Biochemist: A phenylalanine on a strand of the target, a DUF6699 domain-containing protein from Omphalotaceae, meets a strand, a loop and a helix of our 94-residue minibinder.

The target is: MQLYHPFLPWDIHIQASSTSGITIADILSQLYYQLQSSIVKTDYNNDVLSSDDKERLDSGYHRRNSDSGGQAGTVRKVDFLGLDFFFQGLARTREGWLIKTIRIPRPLIAS

The starting binder is: QVVLIESKDKDNKKIIRRILAVSALDLDDGEKLVIVAVLERIKDDDDDEEHLRLRAYRYKDGKLTPANGSDDGRYAAPLNSPSIFRQFVYARNQ

Folding the sequences together gives this model.
């Protein structure tokens, strides 16, 4: 099962954990787990990433770092989503399954 | 344990919903947040749309209501946090 998102420069492949086929648990756990992988410097500094892509990645990292009280550690693949990291679901397309995400702003008056 | 729910939207299109997974999180005051993974198929004359969506409901005193009030219970979970994603892993192993 192939998942993709316009902000991710790679595809996510979901595999069945048993002969019964791919479950919801397979999809959600593997999607989440793969996005927690750290990126390397070459992933950030390659010629394929536009300036908008790099700016989005930086925004994603800083938001995650802020929300964790400075505990973000290294840049992760999920940071490519920028601020649009709230998973809504999947939409079936000809290319596979589009990962649907939205932005939920942090309240301005909350500290 | 597939439940098929047929309904129509504003444009009188058939919407078929299949519940694929259910998980629950405890909230304060004996209330629960019930997270449902639903396969939604919208039938049209020319095209079918197919979506896998999360829906959230509050459960208290035997009553389910949409978690966000007047909406259809659509739910969004942060991919940069373990939040509900660990629940589906643990629920599968039970």
């Amino acid at each position: 099962m192939q998942l993709y998102h316009p902000f991710l420069p790679w595809d996510i492949h979901i595999q069945a954990s048993s002969t019964s086929g791919i479950t919801i648990a397979d999809i959600l756990s593997q999607l989440y787990y793969q996005l927690q992988s750290s990126i390397v410097k070459t992933d950030y500094n390659n010629d394929v990433l536009s300036s908008d892509d790099k700016e989005r990645l930086d925004s994603g990292y800083h938001r995650r770092n802020s929300d964790s009280g400075g505990q973000a550690g290294t840049v992760r693949k999920v940071d490519f989503l920028g601020l649009d990291f709230f998973f809504q679901g999947l939409a079936r397309t000809r290319e596979g399954w589009l990962i649907k995400t939205i932005r939920i702003p942090r309240p301005l008056i909350a500290s | 344990q597939v439940v098929l729910i047929e309904s129509k939207d504003k444009d009188n299109k058939k919407i078929i919903r299949r519940i694929l997974a259910v998980s629950a999180l405890d909230l304060d005051d004996g209330e629960k947040l019930v997270i449902v993974a639903v396969l939604e198929r919208i039938k049209d004359d020319d095209d079918d749309e197919e979506h896998l969506r999360l829906r959230a409901y509050r459960y208290k005193d035997g009553k389910l209501t949409p978690a966000n009030g007047s909406d259809d219970g659509r739910y969004a979970a942060p991919l940069n946090s373990p939040s509900i994603f660990r629940q589906f892993v643990y629920a599968r192993n039970q």

Structural biologist: That is target F87. All structures and outcomes here are computed predictions, with nothing measured experimentally.

Biochemist: What happens with Y75N and L79F? In the binder's loop, Y75 grazes target F87 and Q88, while L79 nestles against target L31, L35 and F87.

Structural biologist: Predicted affinity decreases sharply, and no reliable pose emerges. Phenylalanine may crowd the leucine's pocket, but either substitution could be responsible.

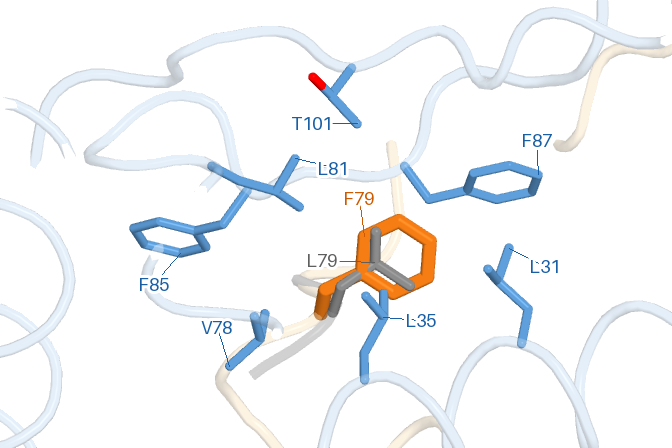
L79F near target L31, L35 and F87, with the old side chain gray, the new orange and target residues blue. Each close-up shows one of several predicted models, with close polar atoms joined by dashes; a bond that most other predictions lack is treated as absent in the text.

Biochemist: And H51Y with A77P? Strand residue H51 skims target L90 and A91, and loop residue A77 shares a backbone hydrogen bond with target F87.

Structural biologist: This mutant is superior by the score and becomes the parent. Y51 rests on target A91, while P77 keeps the bond and adds packing against target F87. Proline may also stiffen the loop, though the two contributions are inseparable.

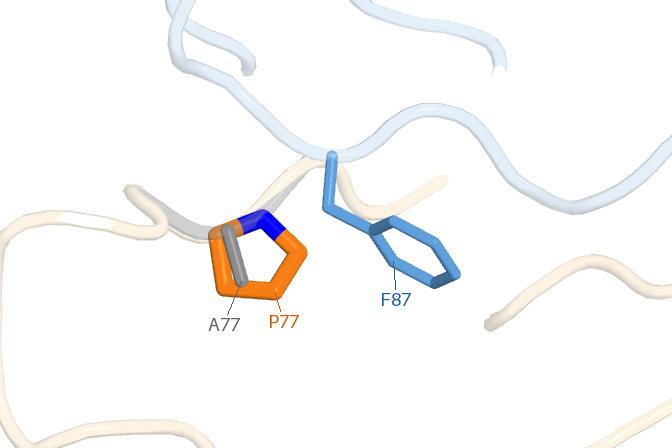
A77P beside target F87.

Biochemist: Loop residue N80 touches target R64, V78 and F85. What does N80D do?

Structural biologist: Predicted affinity is essentially unchanged, so the parent stays. D80 forms a salt bridge with target R63 but leaves R64 and V78, perhaps an even trade.

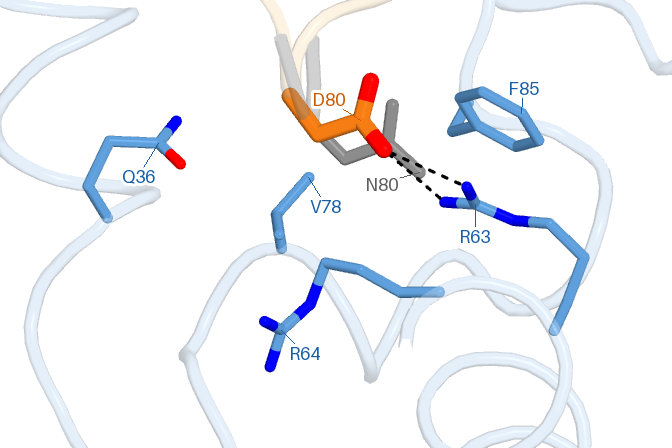
N80D near target R63, R64, V78 and F85.

Biochemist: How about Y51M with I84W? Y51 lies on target A91, and helix residue I84 has no steady partner.

Structural biologist: The mutant ties with the parent and is set aside. M51 reaches target Q88, G89, A91 and K100, while W84 finds nothing lasting. Binder E50 loses packing against target R92 and W97, possibly offsetting the gains.

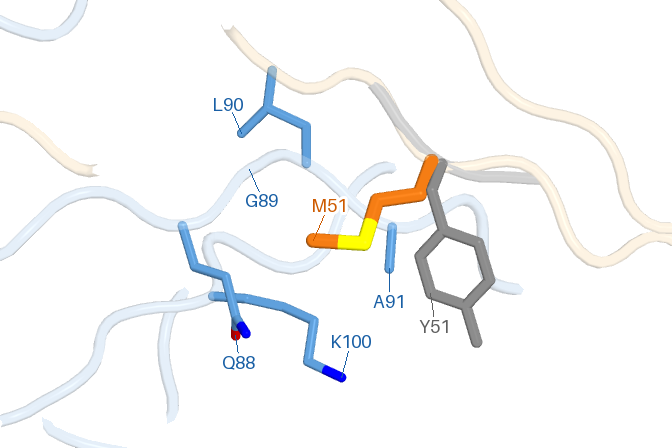
Y51M near target Q88, G89, A91 and K100.

Biochemist: What about A56P with L79F? Strand residue A56 brushes target L108, and L79 occupies its hydrophobic pocket.

Structural biologist: The pair is predicted to destabilize the complex greatly. F79 additionally reaches target L81 and I99, while P56 has no stable contact. Proline may disrupt the strand, or the ring may fit poorly despite touching more.

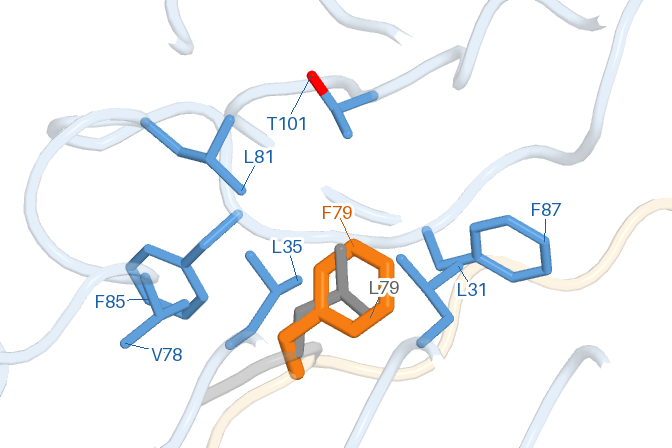
L79F among target L31, L35, L81 and F87.

Biochemist: Loop residue R74 lies against the like-charged target R106. How does R74Y fare?

Structural biologist: It is level by the score and is not kept. Tyrosine only grazes target R106, so lost packing may cancel any relief from repulsion.

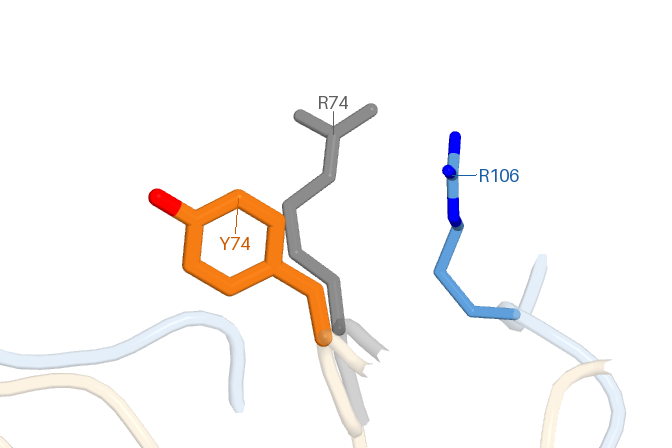
R74Y beside target R106.

Biochemist: And A76N with F85A? Loop residue A76 touches target F86 and R106, and the binder's helical F85 touches target Y32.

Structural biologist: Predicted affinity increases, making this the parent. N76 hydrogen-bonds to the backbone of target F87 and contacts I102. A85 sits against target S29 and Y32, and binder P82 and I84 also meet that tyrosine. The new bond may help, as may a helix settling closer.

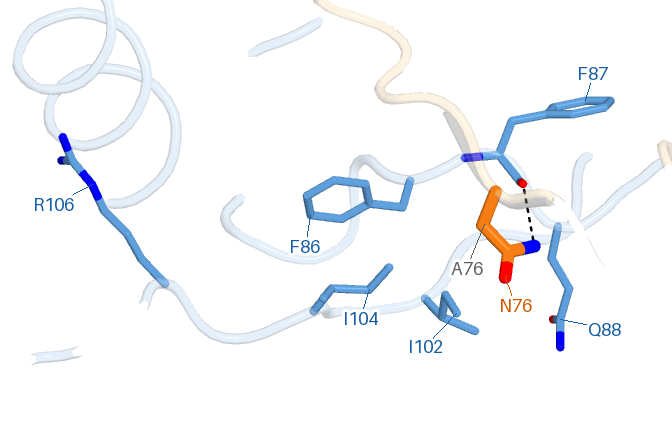
A76N near target F86, F87, I102 and R106.

Biochemist: Both N76 and P77 now engage target F87. What follows from N76A with P77A?

Structural biologist: That mutant is far inferior by the score. A76 touches target F86 and I102, and A77 retains the backbone pairing, but the asparagine's bond and the proline's packing disappear. At least one of these residues probably anchors the loop.

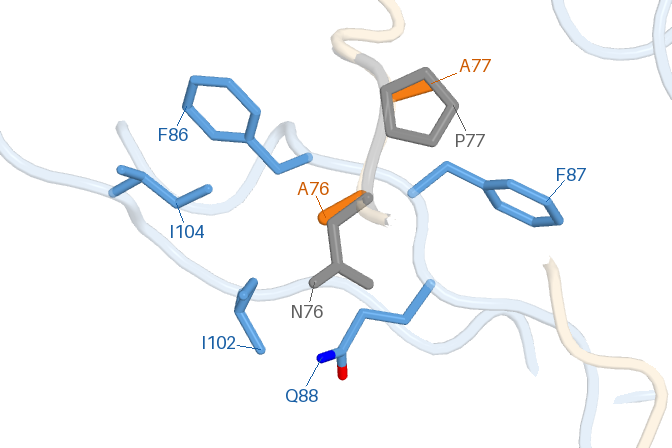
N76A and P77A near target F86, F87 and I102.

Biochemist: What of L52D with N80R? Strand residue L52 contacts target I24 and L90, pairing backbones with the latter, and N80 touches target V78 and F85.

Structural biologist: Predicted affinity decreases steeply, with no trustworthy pose. Plausibly, aspartate buries a charge in a hydrophobic patch, or arginine is repelled by target R63 and R64.

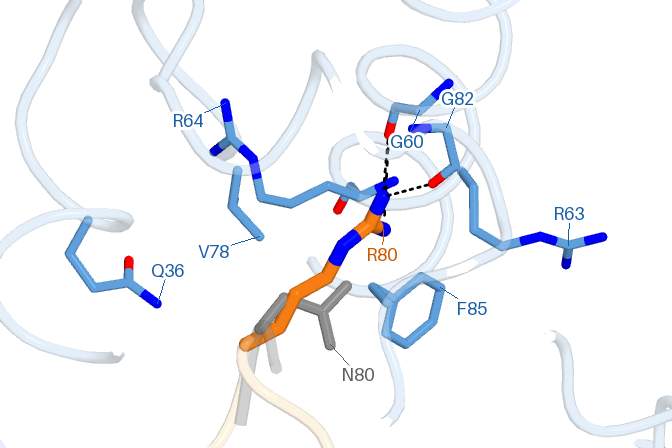
N80R near target R63, R64, V78 and F85.

Biochemist: Helix residue P82 leans on target Y32. How does P82W compare?

Structural biologist: It is predicted to destabilize the complex. W82 touches target Y32 and Y33 and adds a backbone hydrogen bond, but binder I84 loses target F87. The bulky ring may displace the helix.

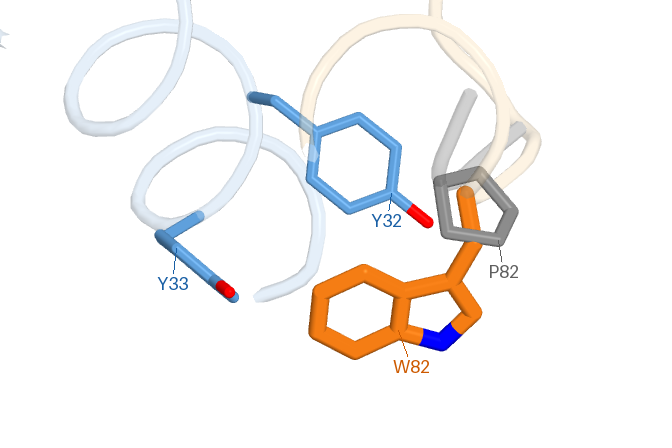
P82W beside target Y32 and Y33.

Biochemist: What does N80D do in this parent, where N80 touches target V78 and F85?

Structural biologist: Predicted affinity holds steady, and N80 stays. Aspartate keeps both contacts and pairs with target R63, but the cost of shedding water may cancel that attraction.

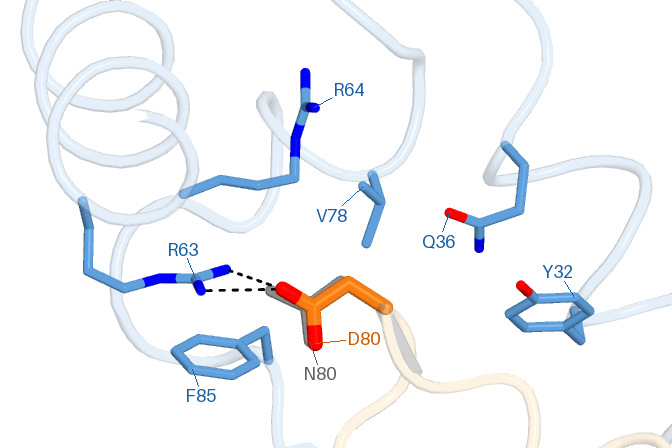
N80D with target R63, V78 and F85.

Biochemist: And I84L with A85K? I84 contacts target L28, Y32 and F87, while A85 contacts target S29 and Y32.

Structural biologist: The mutant is inferior by the score. Neither new residue holds a contact, and binder P82 loses target Y32. Lysine's length or leucine's different branching may unseat the helix.

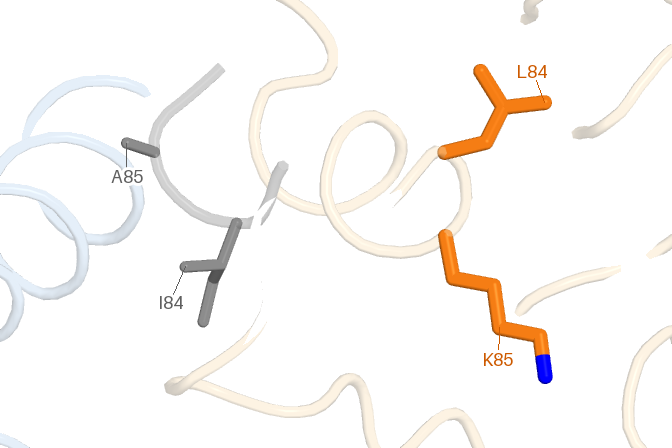
A85K and I84L, with the old binder laid onto the new pose.

Biochemist: R74 has no steady target contact in this parent. What does R74Y do here?

Structural biologist: It is predicted to stabilize the complex and is carried forward. Y74 again only brushes target R106, while binder L79 gains packing against target F85. The contacts do not clearly explain why the outcome differs this time.

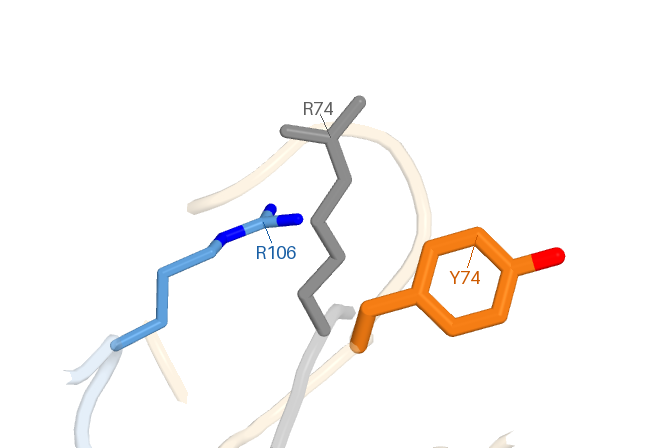
R74Y near target R106.

Biochemist: Helix residue F88 covers target I24, A25 and L28. What about F88L?

Structural biologist: Predicted affinity decreases greatly. Leucine reaches only target L28, and binder strand contacts with target W97, L108 and I109 vanish. The larger ring probably fills space that helps seat the whole binder.

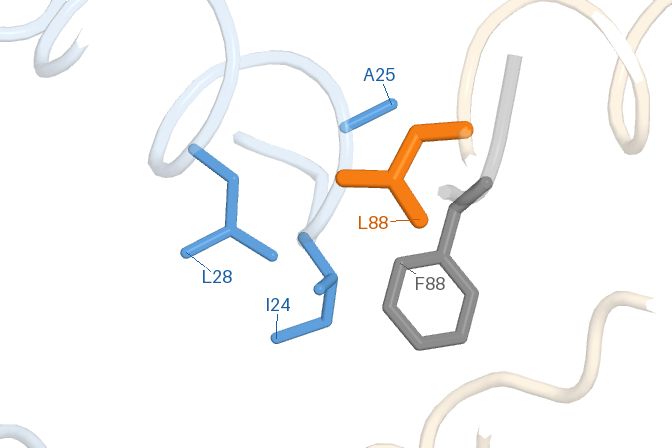
F88L against target I24, A25 and L28.

Biochemist: Strand residue R58 hardly reaches target I109 and A110. How does R58D fare?

Structural biologist: By the score, it is inferior. D58 has no lasting partner, and binder L33 and I35 lose their hold on the target's L108 and I109 segment, suggesting an indirect effect on that loop.

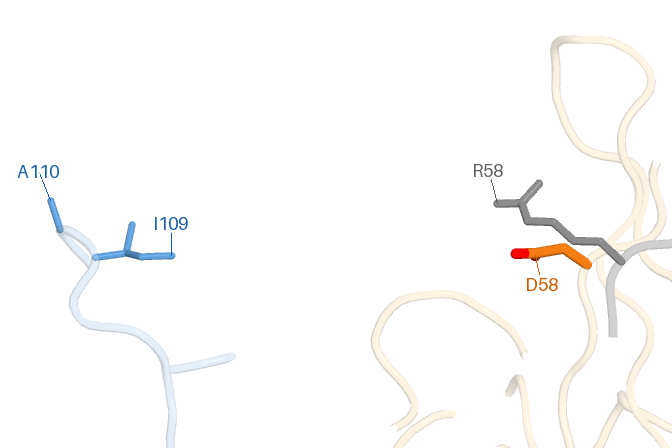
R58D near target I109 and A110.

Biochemist: Loop residue D72 forms a salt bridge with target R106. And D72N?

Structural biologist: Predicted affinity decreases. N72 makes no steady contact, and the same L33 and I35 packing is lost. Since asparagine is similar in size, the charge probably matters.

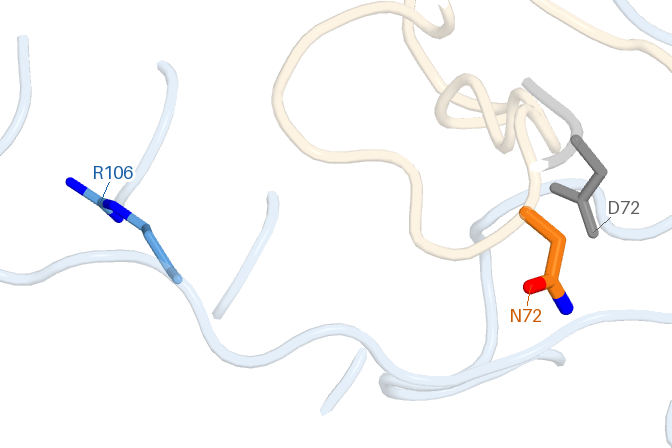
D72N beside target R106.

Biochemist: What about S70G with P77I? Loop residue S70 skims target R106, and P77 presses against target F87.

Structural biologist: Together they are predicted to destabilize the complex severely. G70 has no stable contact, and I77 keeps the backbone bond without the packing. Both substitutions could loosen the loop, so neither takes sole blame.

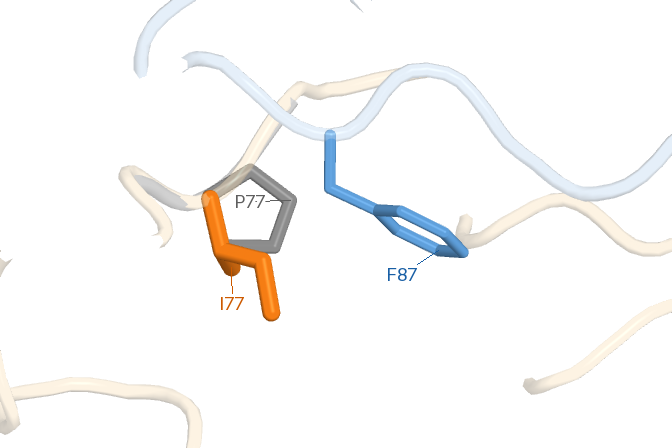
P77I beside target F87.

Biochemist: And D45G with N80D? Loop residue D45 has no regular target partner, and N80 still touches target V78 and F85.

Structural biologist: The mutant is comparable by the score, so the parent stands. G45 remains unengaged, and D80 again bridges to target R63 without evident benefit.

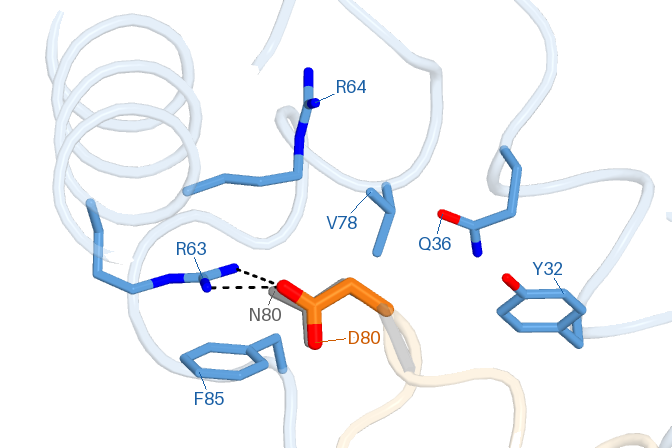
N80D among target R63, V78 and F85.

Biochemist: Which design is best overall?

Structural biologist: The one carrying H51Y, R74Y, A76N, A77P and F85A, which is far superior to the start by the score and has a confidently predicted interface.

Its sequence is: QVVLIESKDKDNKKIIRRILAVSALDLDDGEKLVIVAVLERIKDDDDDEEYLRLRAYRYKDGKLTPANGSDDGYYNPPLNSPSIARQFVYARNQ

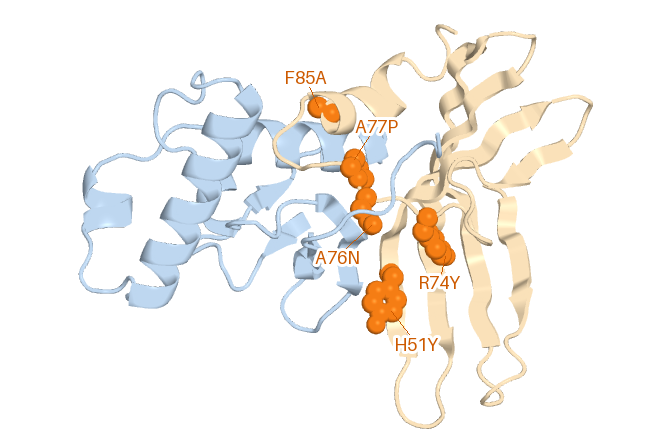
The final complex, with the target pale blue, the binder pale orange and side chains that differ from the start as orange spheres.

Biochemist: So what does this target want from a binder?

Structural biologist: The predictions favor backbone pairing supported by hydrophobic packing: binder E50 and L52 along target R92 and L90, and binder P77 and L79 along target F87 and F85. They favor a hydrogen-bonding asparagine at binder position 76 beside proline at 77, an acid at 72 facing target R106, and an aromatic ring at 88 over target I24, A25 and L28. The compact helix face of binder P82, I84 and A85 appears to suit target Y32, while tyrosine at 74 helps only in the later parent.

In the binder, they argue against leucine at 88, tryptophan at 82, asparagine at 72 and aspartate at 58. Paired substitutions also cast suspicion on aspartate at 52, phenylalanine at 79, arginine at 80 and lysine at 85. Aspartate at 80 is tolerated, but its added salt bridge brings no predicted gain.